# Shaping a nanobody against a methyltransferase DNA-binding domain

How can a binder cover nonpolar side chains that lie among charged ones? Burying a hydrophobic patch is generally favorable, but stripping water from a neighboring charge is costly unless that charge finds a partner. Our site poses this problem across helices and loops of a methylated-DNA-[protein]-cysteine S-methyltransferase DNA binding domain-containing protein from candidate phyla bacteria.

Target sequence: MPVDSFSERVIRVIGKIPKGKAATYGQIAAMVYSPRAARMVGQVLRHLPRRMTAPWHRVINSKGMISIENLNVPKPEQARRLQEEGIAVSFRDGNYWVDLKKYLWNPK

Starting nanobody: QVQLQESGGGLVQPGGSLRLSCAASGSDFRVLIMGWYRQTPGNQRELVATILGLGYTDYADSLKGRFTISRENAENTVYLQMNSLKPEDTAIYYCKYFVYDVDEGLETYWGQGTQVTVSS

Backbone model:
Amino acid sequence: MPVDSFSERVIRVIGKIPKGKAATYGQIAAMVYSPRAARMVGQVLRHLPRRMTAPWHRVINSKGMISIENLNVPKPEQARRLQEEGIAVSFRDGNYWVDLKKYLWNPK
Amino acid sequence: QVQLQESGGGLVQPGGSLRLSCAASGSDFRVLIMGWYRQTPGNQRELVATILGLGYTDYADSLKGRFTISRENAENTVYLQMNSLKPEDTAIYYCKYFVYDVDEGLETYWGQGTQVTVSS
Repeated sequence: MPVDSFSERVIRVIGKIPKGKAATYGQIAAMVYSPRAARMVGQVLRHLPRRMTAPWHRVINSKGMISIENLNVPKPEQARRLQEEGIAVSFRDGNYWVDLKKYLWNPK
Repeated sequence: QVQLQESGGGLVQPGGSLRLSCAASGSDFRVLIMGWYRQTPGNQRELVATILGLGYTDYADSLKGRFTISRENAENTVYLQMNSLKPEDTAIYYCKYFVYDVDEGLETYWGQGTQVTVSS
């Protein structure tokens, strides 16, 4: 039985986010049993390998904003990927926004 | 499929140092997440350290400060520098890599292991 690292747990959880839904960094942190580790979740996502297909683009901050630039993908591209999945993304004041009331993932 | 080759294990006195190496070779790589685990007889494998392709590292809490994971991307090689070794560090050390597949999820692959023995 393998003992998963924090990075492995984060990747496993983000892989469960459905197409057309979004999750917050704090939500992912809570789901990996480290509820105060939202910043660390962001660090993992910034450092994911270029060829990783896990849906990191579905993770945004608690205000519904694209806030952490993945080192491999700029913010406009993350917004575009969300739009391709049917998530409405608005742009205002230099930032991209998603309505969490509508798109937040509610895992059971 | 990627093949892993560990090296650098052996016998060392308490207080000594070793550097383990794990070279990855094979067909097409999508793997940039590698790590080290260790196992003593009768116990489960335990995390030592993990490193992501762009340098983010995880360590087991009890080993912070004595062990350092690093990688040389040009050679697809990961290192584990082990300092201030103690008899409790005696174990088989396994290199590991993992890859995410959209259909299969997170998949883990192990090396053969290299023995580290710390005794006077």

All structures and outcomes here are computed with a structural model, so they are plausible predictions that no measurement has checked. Numbering is sequential along each chain, with no antibody scheme.

Initially, the binder's CDR1 pairs D28 with target R51. CDR2 lies against target Q43, V44 and H47, while CDR3 reaches from target E8 and R12 to the loop around M52. The framework also takes part, with Y37 hydrogen-bonding to target E8.

## R30N and L52F

The R30N/L52F mutant is predicted to bind the target better than the starting design. In CDR1, R30 only grazes target R51, and asparagine finds no lasting partner. In CDR2, L52 rests on target V44, H47 and L48; phenylalanine keeps the first two and trades L48 for S7. The larger ring may fill the space between the helices better, though the two changes cannot be credited separately. Both carry forward into the best design so far.

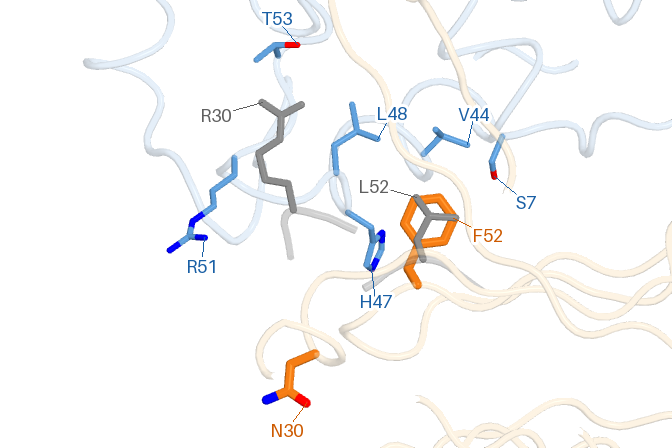
L52F and R30N, with old side chains in gray, new ones in orange, and target residues including S7, V44, H47 and R51 in blue. The close-ups each come from a single predicted structure, whose polar contacts are dashed; some don't hold up in repeat predictions, and the text doesn't count them.

## F98Y

Let's talk about F98Y. It is predicted to hurt binding. This CDR3 ring still lies against target E8 and I11, and tyrosine adds a hydrogen bond to target S7. The contacts do not explain the loss, although burying a hydroxyl can cost more than its bond repays. F98 stays.

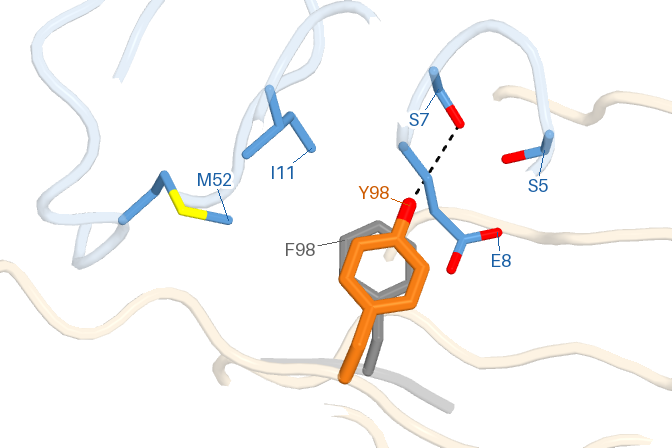
F98Y beside target S7, E8 and I11.

## D58V and Y100M

The expected effect of D58V with Y100M on affinity is detrimental. In CDR2, valine loses the aspartate's faint contact with target F6 and S7. In CDR3, Y100 covers target I11, M52, T53 and A54, whereas methionine keeps only A54, and the nanobody shifts. Losing the broad ring is a plausible cause, but neither change is isolated here. Neither is kept.

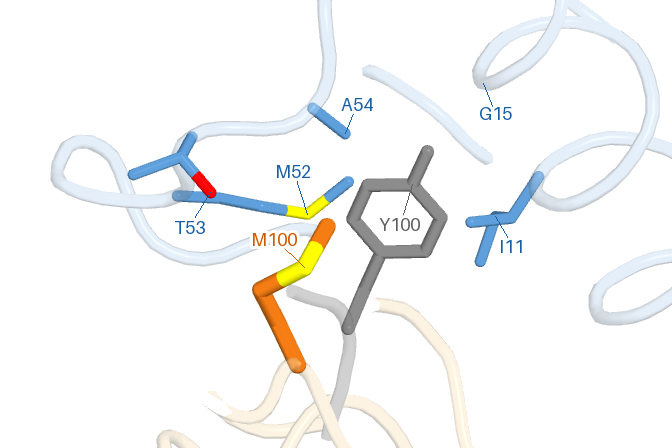
Y100M with target I11, M52, T53 and A54.

## D58G and T108Q

The D58G/T108Q mutant is predicted to bind far worse. Binder D58 only brushes target F6 and S7, as CDR3's T108 does target E8, so these contacts hardly explain the drop. The mutant cannot be placed confidently on the target. Glycine might loosen CDR2, but that is conjecture, and both changes are dropped.

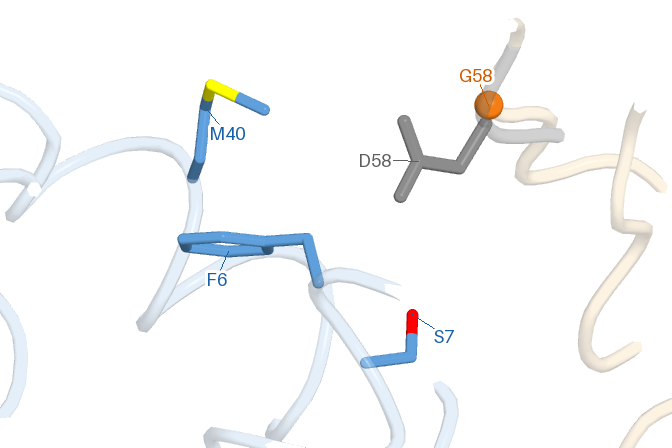
D58G laid onto the earlier design's pose, near target F6, S7 and M40.

## Y56D

Consider Y56D, which is modelled to hurt binding severely. The CDR2 tyrosine lies across target Q43, V44 and H47, and with aspartate no reliable pose emerges. A short, charged side chain probably cannot replace the ring's cover over this partly nonpolar helix face. Y56 stays.

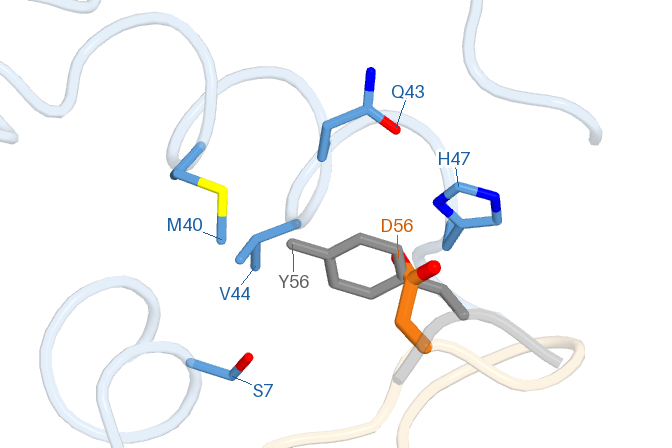
Y56D with target Q43, V44 and H47.

## Y56R and D58E

For Y56R with D58E, the predicted effect on affinity is detrimental. Arginine retains contact with target Q43 and H47 but loses V44, while glutamate turns a light touch on target S7 into a hydrogen bond. Binder Y100 also loses target I11 and M52. The new bond may be too little to offset the lost nonpolar contact, and the pair is discarded.

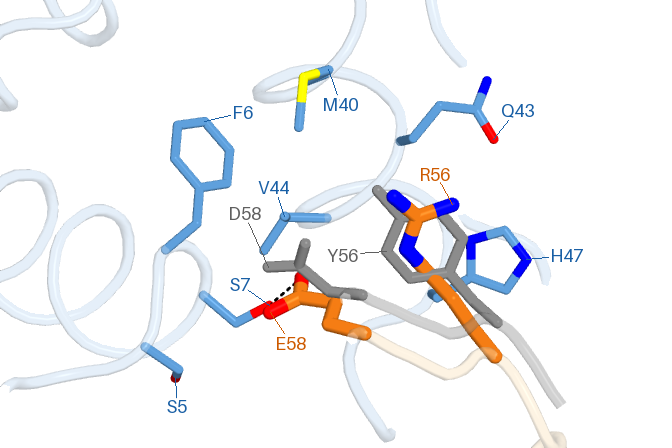
Y56R and D58E near target S7, Q43, V44 and H47.

## V102D and L106Y

The V102D/L106Y mutant is computed to bind worse. In CDR3, V102 skims target T53, and aspartate has no stable partner. Binder L106 contacts target E8, I11 and R12, but tyrosine keeps only I11. The pose shifts, and framework Y37 loses its bond to target E8. Either the added bulk or the unpaired charge could be responsible; neither carries forward.

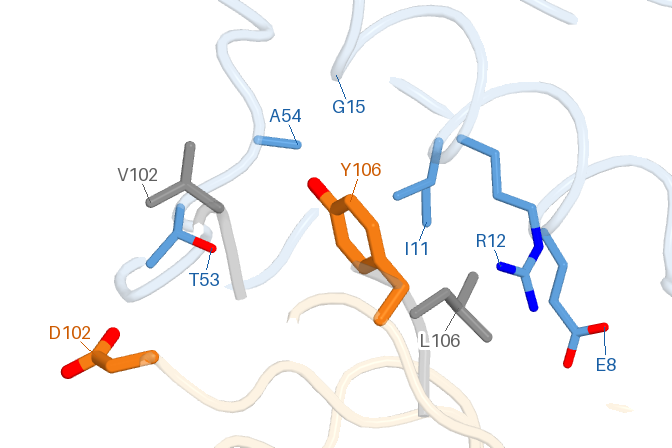
L106Y and V102D with target E8, I11, R12 and T53.

## Y100Q and V102N

Let's take Y100Q with V102N. The pair is expected to hurt binding. Glutamine hydrogen-bonds to target T53 and to the backbone of R51 and T53, but gives up the tyrosine's contacts with target I11 and A54. Binder N102 makes no consistent contact, and the nanobody moves. Extra polar bonds seem a poor exchange for that packing, so the best design so far stands.

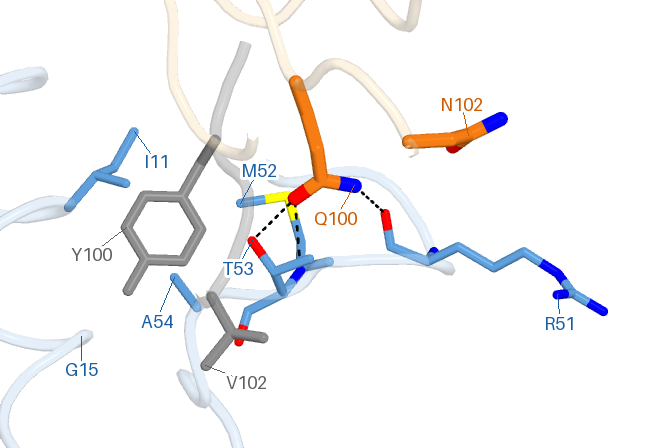
Y100Q and V102N near target I11, R51, M52 and T53.

## L54D

The predicted effect of L54D on affinity is beneficial. The CDR2 leucine leans on target L71, whereas aspartate sits against target H47 and hydrogen-bonds to it. Elsewhere, binder Y100 regains contact with target G15. Histidine can donate a hydrogen bond to a carboxylate, so the gain may come from placing a charge beside a suitable partner. L54D joins R30N and L52F in the best design so far.

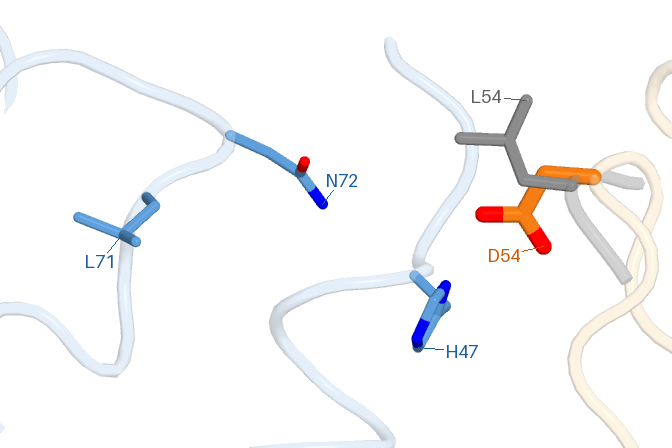
L54D with target H47, L71 and N72.

## Y100V and L106D

The Y100V/L106D mutant is predicted to bind far worse. Valine keeps target I11 and A54 and makes a backbone hydrogen bond to T53, but loses the ring's packing on G15, M52 and T53. Aspartate forms a salt bridge with target R12 while giving up the leucine's contacts with E8 and I11. The bridge apparently cannot make up for a smaller CDR3 footprint at these positions. Both changes are dropped.

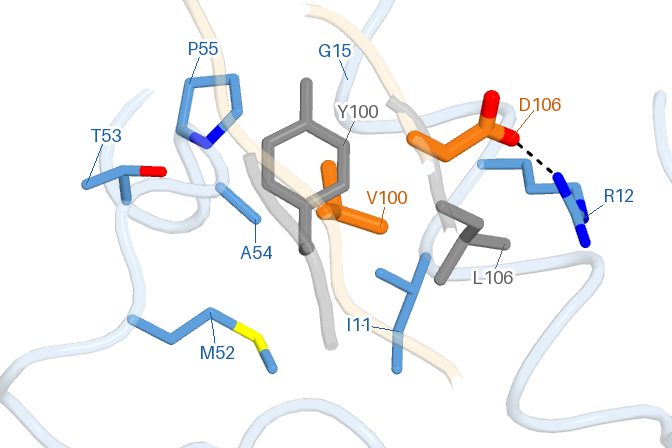
Y100V and L106D among target I11, R12, M52, T53 and A54.

## I33L

Now consider I33L, which is predicted to hurt binding. In CDR1, isoleucine lightly touches target I11, L48 and M52, while leucine settles on M52. Other contacts form, but binder F98 loses target I11 and binder Y37 loses a bond to the backbone of target S5. This mixed picture offers no clear explanation. I33 stays.

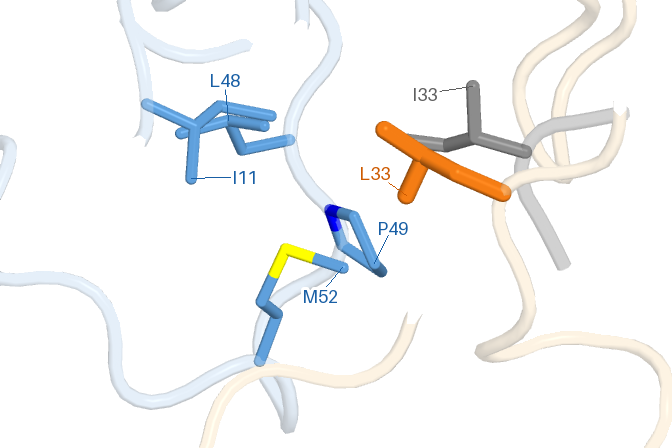
I33L beside target I11, L48, P49 and M52.

## L106V

For L106V, the computed effect on affinity is beneficial. Valine keeps only target R12 of the leucine's partners, releasing E8 and I11. Over in CDR1, however, V31 gains target R51 and M52, and I33 also gains M52. A smaller nonpolar side chain may let the nanobody settle closer to that loop. L106V enters the best design so far.

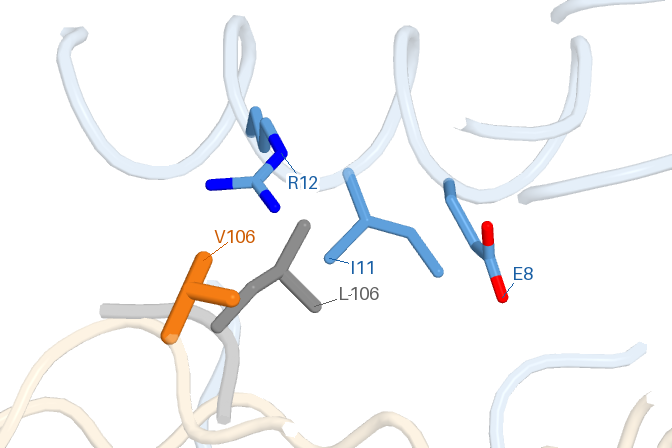
L106V with target E8, I11 and R12.

## Y100M

The Y100M mutant is predicted to bind far worse. Binder Y100 now spans target I11, G15 and M52 through P55, and hydrogen-bonds to the G15 backbone. Methionine retains only M52 and A54, and the salt bridge from binder D28 to target R51 disappears. Because this change stands alone, it suggests that tyrosine braces the interface between helix and loop. Y100 stays.

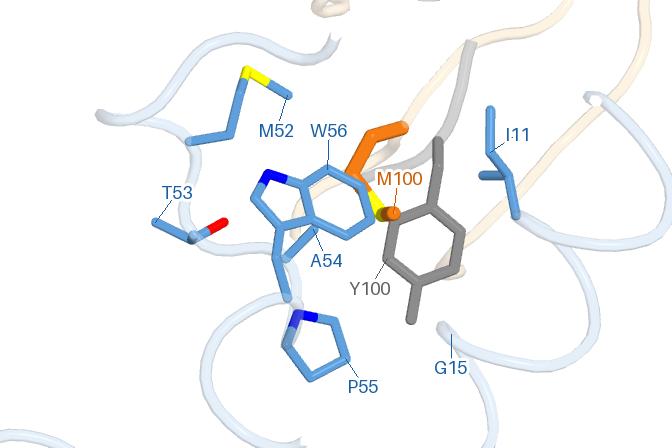
Y100M among target I11, G15, M52, A54 and P55.

## Y56F and Y100S

Let's turn to Y56F with Y100S. Together they are expected to hurt binding greatly. Phenylalanine preserves the CDR2 contacts with target Q43 and H47. Serine hydrogen-bonds to target T53 but loses all the packing of Y100, along with its bond to target G15. That makes serine the likelier cause, although Y56F is not tested alone. Neither is kept.

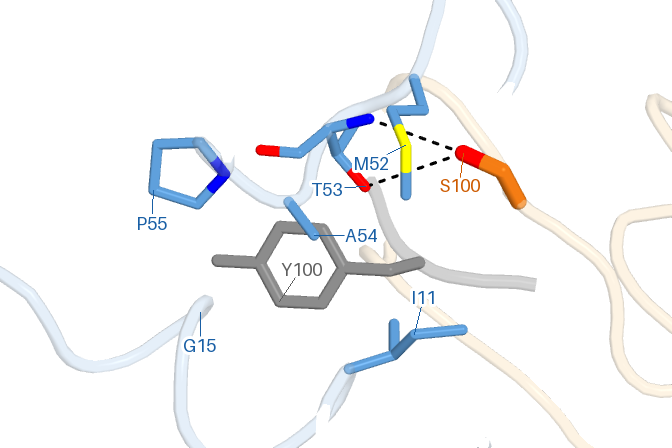
Y100S near target I11, G15, M52 and T53.

## Y100H

The modelled effect of Y100H on affinity is strongly detrimental. Of the tyrosine's partners, histidine keeps only target M52. The pose shifts, and binder D28 loses its salt bridge to target R51. Aromaticity alone appears insufficient, perhaps because this smaller, more polar ring cannot span the same surface. Y100 remains.

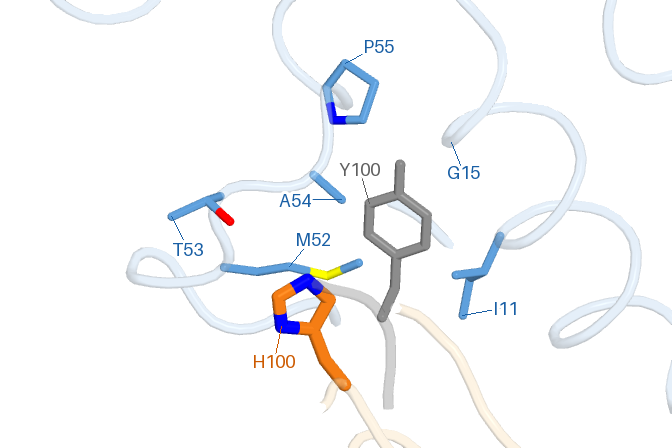
Y100H with target I11, G15, M52 and A54.

## F52S

The F52S mutant is predicted to bind far worse. The CDR2 phenylalanine presses against target S7, H47 and L48, whereas serine scarcely reaches H47. Binder V31 and I33 also lose target M52. Serine probably leaves a gap that either leucine or phenylalanine can occupy, and F52 stays.

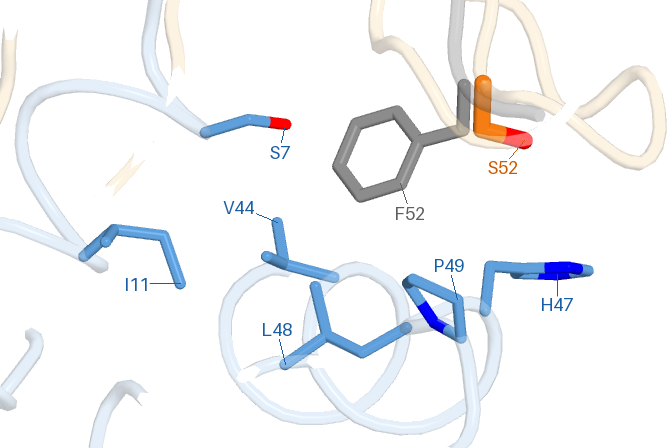
F52S near target S7, V44, H47 and L48.

## The resulting design

The best design overall carries R30N, L52F, L54D and L106V. It is predicted to bind far better than the starting nanobody, with moderate confidence in the modelled interface.

Final sequence: QVQLQESGGGLVQPGGSLRLSCAASGSDFNVLIMGWYRQTPGNQRELVATIFGDGYTDYADSLKGRFTISRENAENTVYLQMNSLKPEDTAIYYCKYFVYDVDEGVETYWGQGTQVTVSS

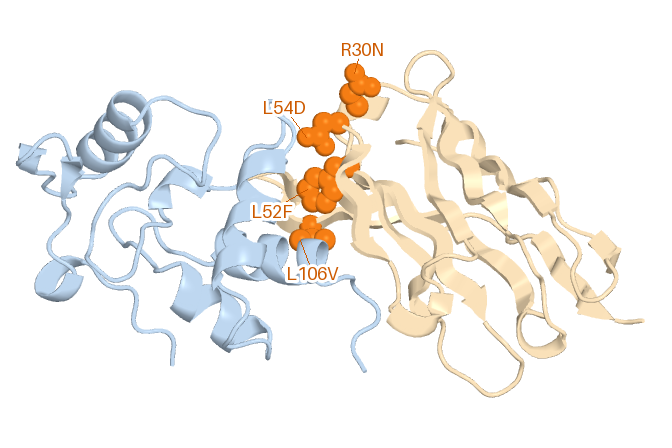
The final complex, with the target in pale blue, the binder in pale orange and side chains that differ from the start as orange spheres.

## What this target wants from a binder

The predictions favor aromatic side chains in two regions. In CDR3, Y100 links target I11 and G15 to the M52 loop, and every mutant replacing it fares worse; nearby, binder position 98 prefers phenylalanine to tyrosine. In CDR2, F52 and Y56 cover the area around target H47.

Around these rings, the predictions favor charges with partners, notably binder D54 beside target H47. The final model also pairs binder D28 with target R51 and binder K96 with target D4 and E8, though neither position is varied. Valine is preferred to leucine at binder position 106, and isoleucine to leucine at 33.

They argue against shrinking the rings to small polar residues, or buying a hydrogen bond or salt bridge at the price of broad packing. Changes at binder positions 58, 102 and 108 appear only in unfavorable pairs, so their individual preferences remain open.